User: The target is the DUF4142 domain-containing protein from Longitalea.

Target sequence: MKKSFIGKLCVLVLVFFAACDKDDDKDNNLSKIDRNFITQASYANNAEIAAGAVAAAKGSDSAVRSYGAHMVTEHTTAQDELRNLASKWGIETPLTPDSMHIALVQRISTLQGLAFDTAYMKSQVMDHIVAIELFQQEATNGENRKLRAYANKYLPHVRMHKVRADSILARLQ

Starting nanobody, numbered sequentially along the chain: EVQLVESGGGLVQTGDSLRLSCAASGSLSSDYGVAWFRQAPGKQRELVARVIIGFLTIYADFAKVRFTISRDTAKQTVYLQMSSLRPEDTAVYYCAVEDNKKMYWGQGTQVTVSS

Computed backbone of the complex, before any changes:
């Protein structure tokens, strides 16, 4: 039969920690919008880095190569910041793009010349429309203050990426 | 179920080279992502290099010239070749693998570069 004093002390400590864990759990302090943003923004950053690297290497048009290199640089910075934020809450971010963007990058990697440039820039316009909506949703409706600040910080960058993609694509068509 | 075992770290002098290895046990798909990260004392963990979509290599700016990530898919082993090491490269180096939306981390290997 175990000593009652030790058992009572352990139970009191466990109950106190359980109550604190329920009320102060970092995962419970993130809304569904915040959690979705962490996952989807990570996928988006990783996709832009992967596609941008291909464009920087094989784009035929110099503006396409420059745009691709810019996507690698800015989205790497953005993903590093997001990963560091998420780690403070014990959330691991994806290391890869989502499966649809993996397939997209593999597909455009088989193209050359104007066909590559056009396919890449079309994907950039579409992906940045989606990204603007994603970041705006977090900035407007997210609950976590630091995550909303992240979204607000990068929204102007994402909007400018879309503007430049539109301009390049219009010239290629 | 995948486990990662890192090796090749140690104490070296400025200008030396090191090759880090990360061997994966268990089954990985053909499309797993791999990366090396590092964390210096008092700093946040940062990306060193990664392979995306099985063939695209991406490097942090500090690593582009001096470090090379590679892998042997038959052995399920990831490498980081480091050259021209500097004291600021002193850190714990971590291997990471992502397969089927699941992230695996090694325990880390210490690299210490003395002047």
């Amino acid at each position: 039969m175990k000593k009652s004093f030790i058992g009572k002390l352990c139970v009191l400590v466990l109950v106190f920690f359980a109550a604190c864990d329920k009320d102060d759990d970092k995962d419970n302090n993130l809304s569904k919008i915040d959690r979705n943003f962490i996952t989807q923004a990570s996928y988006a950053n990783n996709a832009e880095i992967a596609a941008g690297a291909v464009a920087a290497a094989k784009g035929s048009d110099s503006a396409v190569r420059s745009y691709g290199a810019h996507m690698v640089t800015e989205h790497t910075t953005a993903q590093d910041e997001l990963r560091n934020l998420a780690s403070k809450w014990g959330i691991e971010t994806p290391l890869t793009p989502d499966s649809m963007h993996i397939a997209l990058v593999q597909r455009i990697s088989t193209l050359q010349g104007l066909a590559f440039d056009t396919a890449y820039m079309k994907s950039q316009v579409m992906d940045h429309i989606v990204a603007i909506e994603l970041f705006q949703q977090e900035a407007t409706n997210g609950e976590n203050r630091k995550l909303r600040a992240y979204a607000n910080k990068y929204l102007p960058h994402v909007r400018m990426h879309k503007v430049r993609a539109d301009s390049i694509l219009a010239r290629l068509q | 179920e995948v486990q990662l075992v890192e090796s090749g770290g140690g104490l070296v002098q400025t200008g030396d080279s090191l090759r880090l290895s990360c061997a994966a046990s268990g089954s990985l798909s053909s499309d797993y992502g791999v990366a090396w990260f590092r964390q210096a004392p008092g700093k946040q963990r940062e990306l060193v290099a990664r392979v995306i979509i099985g063939f695209l290599t991406i490097y942090a700016d500090f690593a582009k010239v001096r470090f090379t990530i590679s892998r042997d898919t038959a052995k399920q082993t990831v490498y980081l070749q480091m050259s021209s090491l500097r004291p600021e490269d002193t850190a714990v180096y971590y291997c990471a693998v992502e397969d089927n939306k699941k992230m695996y981390w090694g325990q880390g290997t210490q690299v210490t570069v003395s002047s």

Model: Every structure and binding effect here is computed, and none has been measured.

User: What does V34P/E98R do to the nanobody?

Model: It brings a large predicted loss. The binder's Glu98, in CDR3, lies against target Pro94 and Leu95 and hydrogen-bonds to Thr96 and the backbone of Leu95 and Thr96. Its Val34, in CDR1, has no consistent target contact. The mutant cannot be placed reliably, and either mutation could be responsible. The starting design remains the current lead.

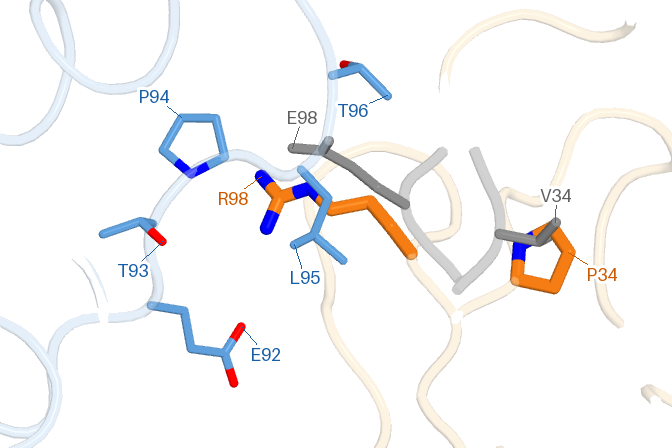
V34P/E98R near target Glu92 to Thr96, with old side chains gray, new ones orange and target residues blue. Each close-up shows one of several predicted models, with close polar atoms joined by dashes; a bond that most other predictions lack is treated as absent in the text.

User: And E98Q?

Model: Predicted affinity is about unchanged, so the current lead stays. The binder's Gln98 still touches target Pro94 and Leu95 and hydrogen-bonds to Thr96 and the Leu95 backbone, though the bond to the Thr96 backbone goes. This suggests that hydrogen bonding matters more here than negative charge.

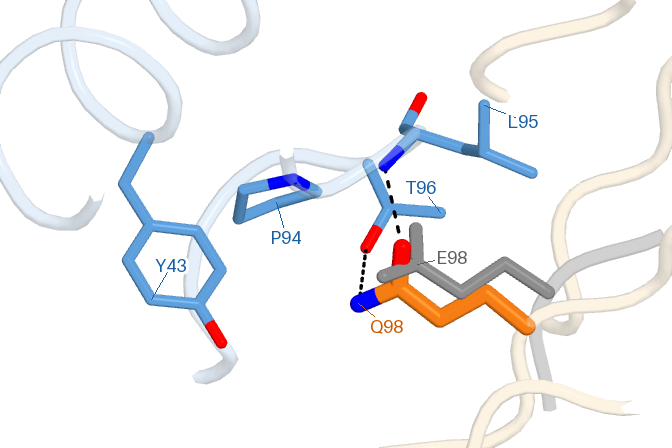
E98Q beside target Tyr43, Pro94, Leu95 and Thr96.

User: What about E98P?

Model: The modelled interaction gets much weaker, with no dependable binding arrangement. Proline cannot replace the glutamate's hydrogen bonds to target Leu95 and Thr96, and it may also distort CDR3. The mutation is dropped.

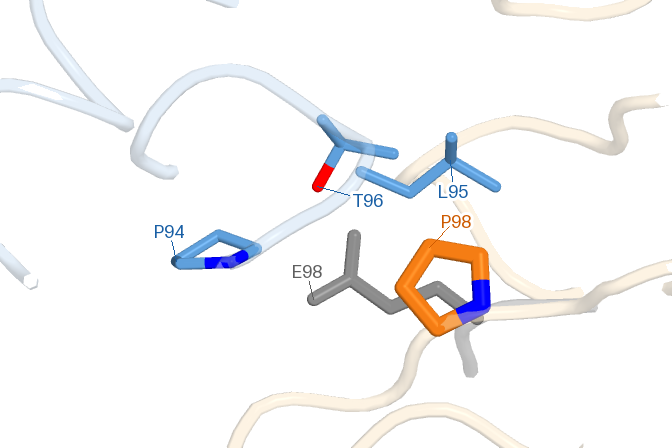
E98P laid onto the earlier design's pose, by target Pro94, Leu95 and Thr96.

User: How does I53M fare?

Model: This mutant is predicted to bind far more tightly and becomes the current lead. The binder's Ile53, in CDR2, touches target Pro97, Ile102, Val105 and Gln106; methionine keeps all but Gln106. Its flexible, unbranched chain may fit this hydrophobic patch better. Elsewhere, binder Arg45 gains a salt bridge to target Glu92, but that also appears with E98Q, so the contacts alone do not explain the size of the gain.

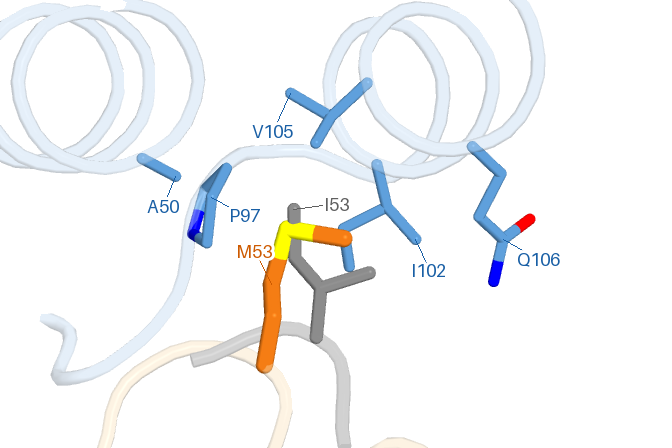
I53M among target Ala50, Pro97, Ile102, Val105 and Gln106.

User: What happens with E98I?

Model: Predicted affinity falls sharply, and Glu98 stays. The mutant has no convincing position on the target. Isoleucine could offer hydrophobic contact to target Pro94 and Leu95, but its side chain cannot hydrogen-bond to the loop's backbone, which is the likely problem.

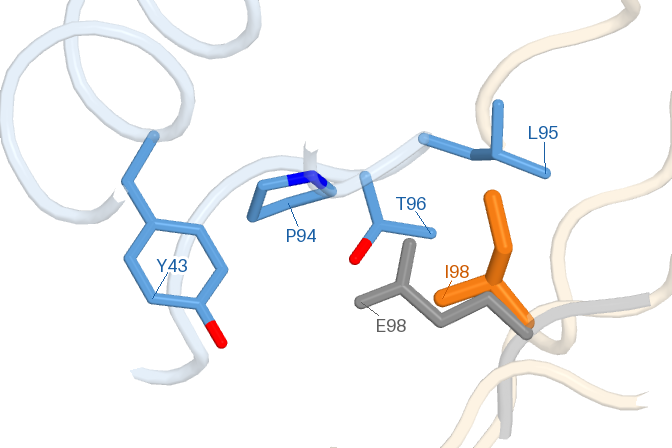
E98I overlaid on the earlier pose, near target Tyr43 and Pro94 to Thr96.

User: And F55D/K101G?

Model: The pair is predicted to be very harmful and is not kept. The binder's Phe55, in CDR2, rests on target Ala50 and Val54, while its Lys101, in CDR3, only grazes Tyr43. The mutant's placement is uncertain. A charge against that nonpolar helix surface is a plausible cause, though glycine could also loosen CDR3.

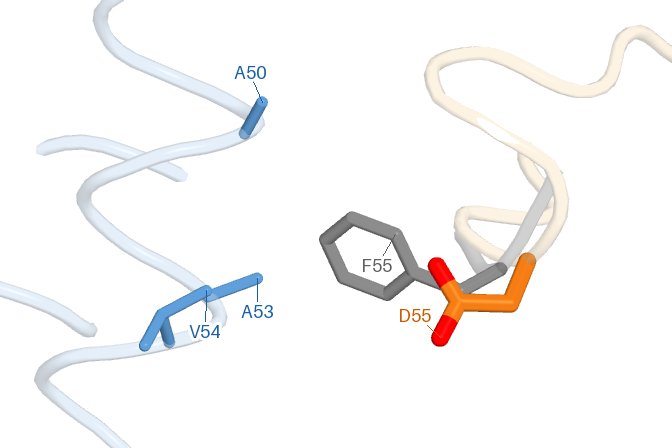
F55D overlaid on the earlier pose, facing target Ala50, Ala53 and Val54.

User: What does M53F do?

Model: It gives a large predicted loss, so Met53 stays. The binder's Phe53 still reaches target Ile102 and Val105 but loses Pro97. The nanobody shifts, giving up the salt bridge from its Arg45 to target Glu92 while gaining contacts with target Asn84. A rigid ring may fit poorly where methionine can bend.

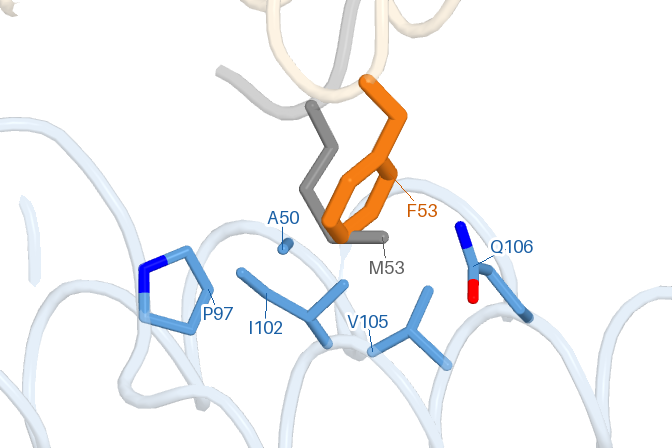
M53F with target Ala50, Pro97, Ile102, Val105 and Gln106.

User: How about I52Y/E98L?

Model: This mutant is predicted to bind much more weakly and is set aside. In the current lead, binder Ile52 in CDR2 contacts target Ile49 and Pro97. Tyrosine may crowd that space, and leucine removes the side-chain hydrogen bonds at binder position 98. No trustworthy complex emerges, and the effects cannot be separated.

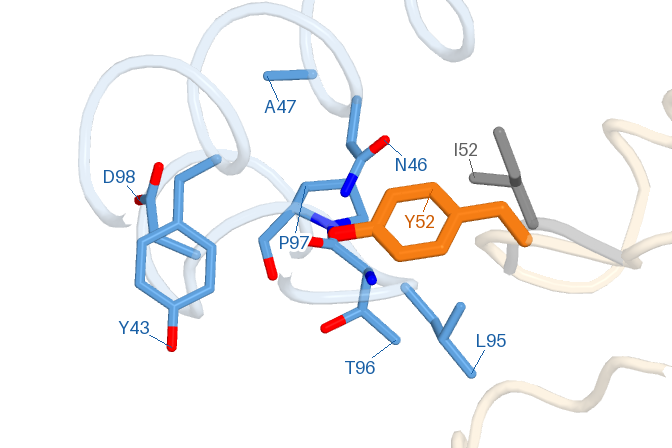
I52Y overlaid on the earlier pose, near target Tyr43, Asn46, Ala47 and Leu95 to Asp98.

User: What does E98P do with Met53 in place?

Model: Predicted affinity again drops steeply, leaving the current lead unchanged. The mutant finds no reliable placement, so binder Met53 apparently cannot make up for losing Glu98's hold on the backbone of target Leu95 and Thr96.

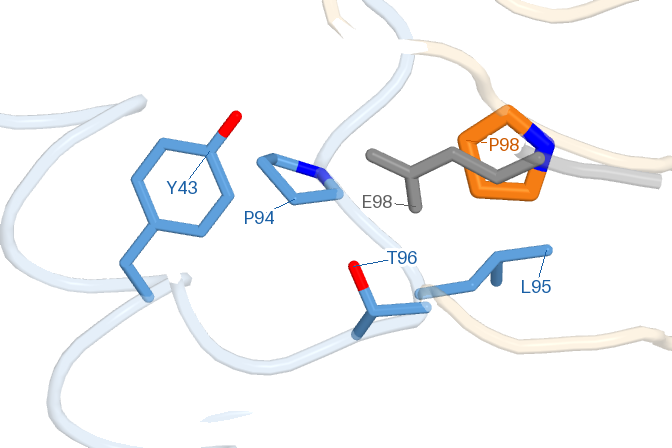
E98P overlaid on the earlier pose, beside target Tyr43 and Pro94 to Thr96.

User: And R50V/M103F?

Model: That is a predicted gain, and both mutations enter the current lead. The binder's Arg50, in CDR2, hydrogen-bonds to target Asn46 but sits near the similarly charged Arg83. Valine gives up that bond, removes the likely repulsion and touches target Leu95. In CDR3, binder Phe103 keeps the methionine's contact with Leu95 and adds target Glu92. Elsewhere, binder Gln44 gains a hydrogen bond to target Ser87, while the salt bridge to Glu92 goes. Neither mutation can take the credit alone.

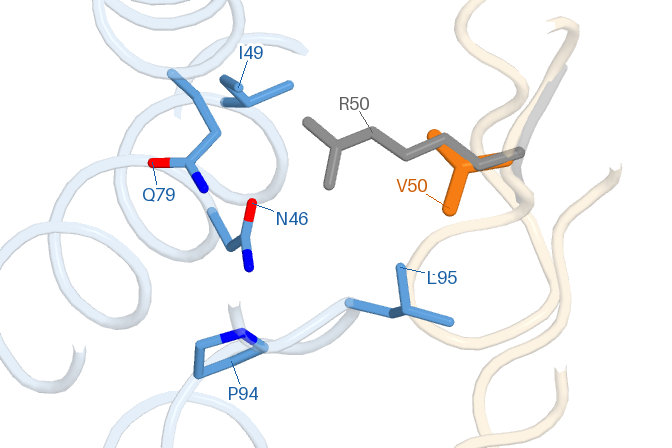
R50V near target Asn46, Ile49, Gln79, Pro94 and Leu95.

User: What about G33K?

Model: It is predicted to be harmless but no real help, so Gly33 stays. This binder glycine, in CDR1, only brushes target Leu95 and Thr96, whereas lysine lies against Thr96. The nanobody shifts, gaining contacts with target Asn84 and losing the hydrogen bond to Ser87, and these trades may cancel.

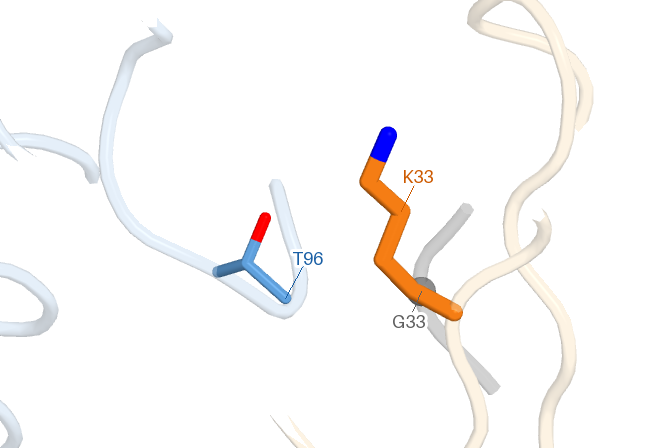
G33K next to target Thr96.

User: How does M53L compare?

Model: The modelled interaction becomes far weaker, and methionine is retained. Like phenylalanine, binder Leu53 touches target Ile102 and Val105 but misses Pro97. Since the original isoleucine reaches Pro97 and still trails methionine, that contact cannot be the whole explanation. Side-chain shape probably matters too.

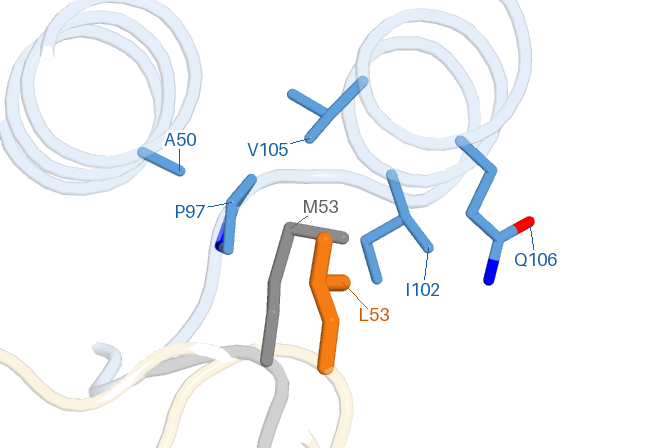
M53L among target Ala50, Pro97, Ile102, Val105 and Gln106.

User: And M53L/E98A?

Model: Together they produce a large predicted loss and are discarded. M53L is already costly alone, and binder Ala98 has no polar group to offer the backbone of target Leu95 and Thr96. That may be why this mutant, unlike M53L alone, has no well-defined position on the target.

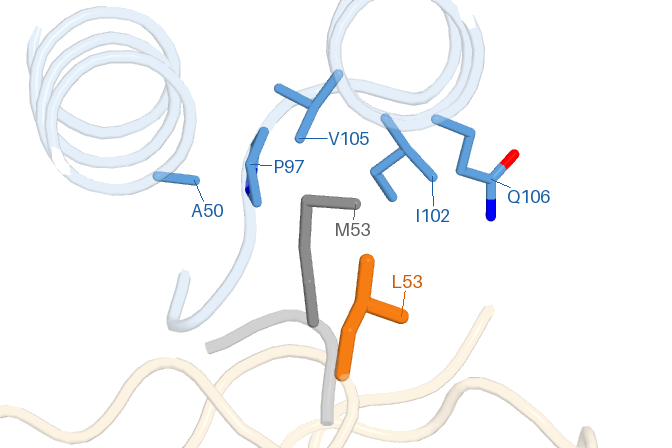
M53L overlaid on the earlier pose, with target Ala50, Pro97, Ile102, Val105 and Gln106.

User: What comes of G33L/A35L?

Model: Predicted affinity falls a long way, so the current lead stands. In CDR1, binder Ala35 touches target Leu95, and Gly33 skims Leu95 and Thr96. The mutant cannot be positioned with confidence. The leucines may crowd the target loop together, although the tolerated Lys33 shows that size at position 33 is not an obstacle in itself.

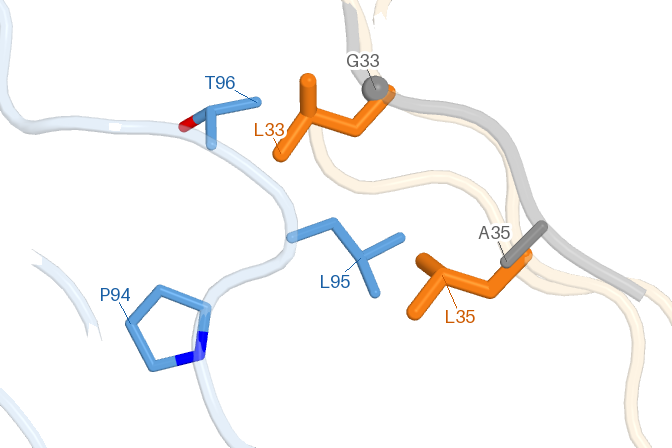
G33L/A35L overlaid on the earlier pose, by target Pro94, Leu95 and Thr96.

User: What about L56E/K101H?

Model: Much weaker binding is predicted, and neither mutation is kept. The binder's Leu56, in CDR2, covers target Ile49 and Ala53, while its Lys101 hardly meets Tyr43. No credible arrangement is found for the mutant. Glutamate probably suits that hydrophobic surface poorly, but Lys101 also changes here, as it does alongside F55D, so its role remains open.

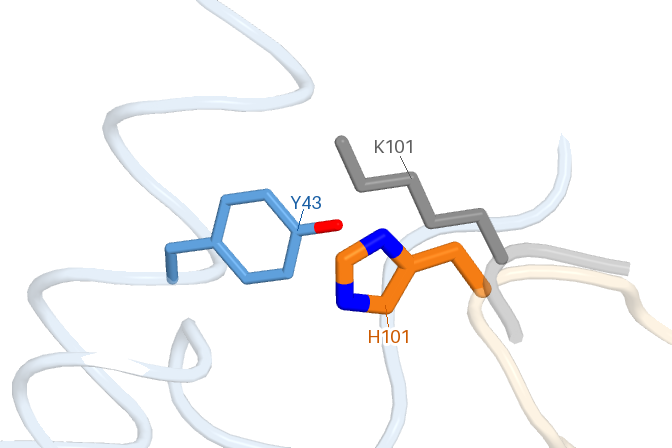
K101H overlaid on the earlier pose, near target Tyr43.

User: And E98D/F103M?

Model: The modelled interaction gets stronger, making this mutant the current lead. The binder's shorter Asp98 keeps the hydrogen bond to the target's Leu95 backbone and lies against Leu95 and Thr96, leaving Pro94. The restored Met103 touches target Glu92 and Leu95, as phenylalanine does. New hydrogen bonds join binder Asp31 to target Gln106 and binder Asn100 to target Thr96. Aspartate may draw CDR3 closer, but its effect is not isolated from F103M.

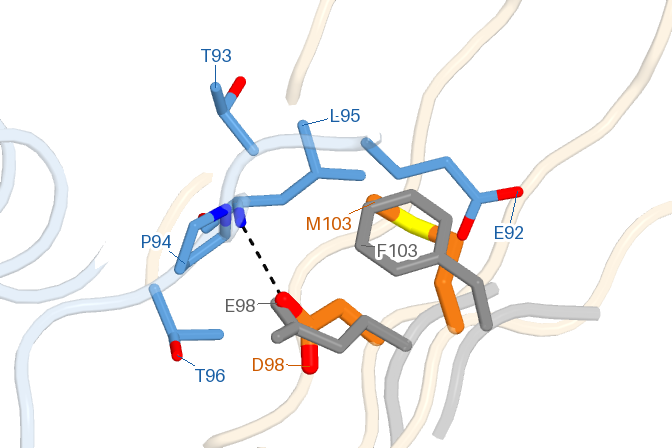
E98D/F103M along target Glu92 to Thr96.

User: What does G33P do?

Model: It is predicted to be very harmful and is not adopted. The faint contact of binder Gly33 with target Leu95 and Thr96 hardly explains why the mutant lacks a reliable placement. Since lysine is tolerated there, proline's restricted backbone may be distorting CDR1.

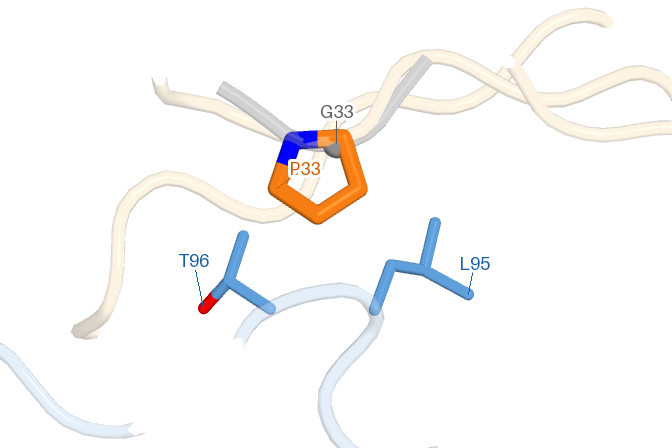
G33P overlaid on the earlier pose, beside target Leu95 and Thr96.

User: Which design is best overall?

Model: The one carrying R50V/I53M/E98D, with position 103 back at methionine. It is predicted to bind far more tightly than the start, and its interface is modelled with confidence.

Final sequence: EVQLVESGGGLVQTGDSLRLSCAASGSLSSDYGVAWFRQAPGKQRELVAVVIMGFLTIYADFAKVRFTISRDTAKQTVYLQMSSLRPEDTAVYYCAVDDNKKMYWGQGTQVTVSS

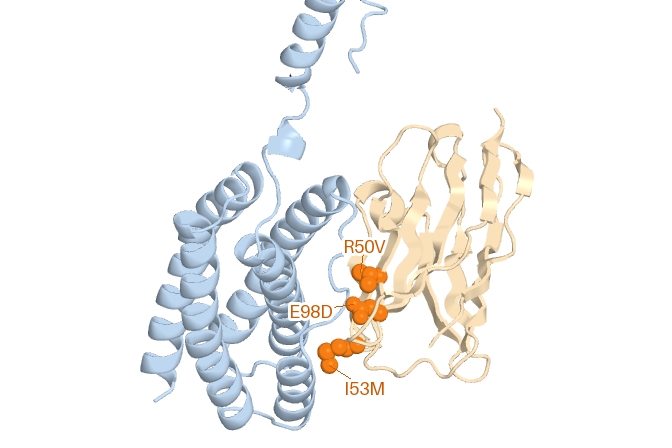
The whole final complex, with the target pale blue, the binder pale orange and side chains that differ from the start as orange spheres.

User: What does this target want from a binder?

Model: The predictions favor a polar grip on the target loop around Leu95 and Thr96, surrounded by hydrophobic contact. Binder position 98 needs a side chain that hydrogen-bonds to that backbone: glutamate and glutamine perform alike, and the best design has aspartate. Binder Asn100 adds bonds to the loop, while Phe37, Val50 and Met103 gather around target Leu95.

At binder position 53, the predictions prefer methionine against target Pro97, Ile102 and Val105, well ahead of isoleucine, leucine or phenylalanine. Binder Phe55, Leu56 and Ile58 cover the nonpolar helix face from target Ile49 to Val54. Further hydrogen bonds link binder Asp31, Gln44 and Trp105 to target Gln106, Ser87 and Glu92, respectively.

The clearest things to avoid are proline at binder position 33 or 98 and a nonpolar side chain at 98. Less certainly, because the evidence comes from paired mutations, the predictions disfavor acids at 55 or 56, extra bulk at 35 or 52, and a positive charge at 50 near target Arg83.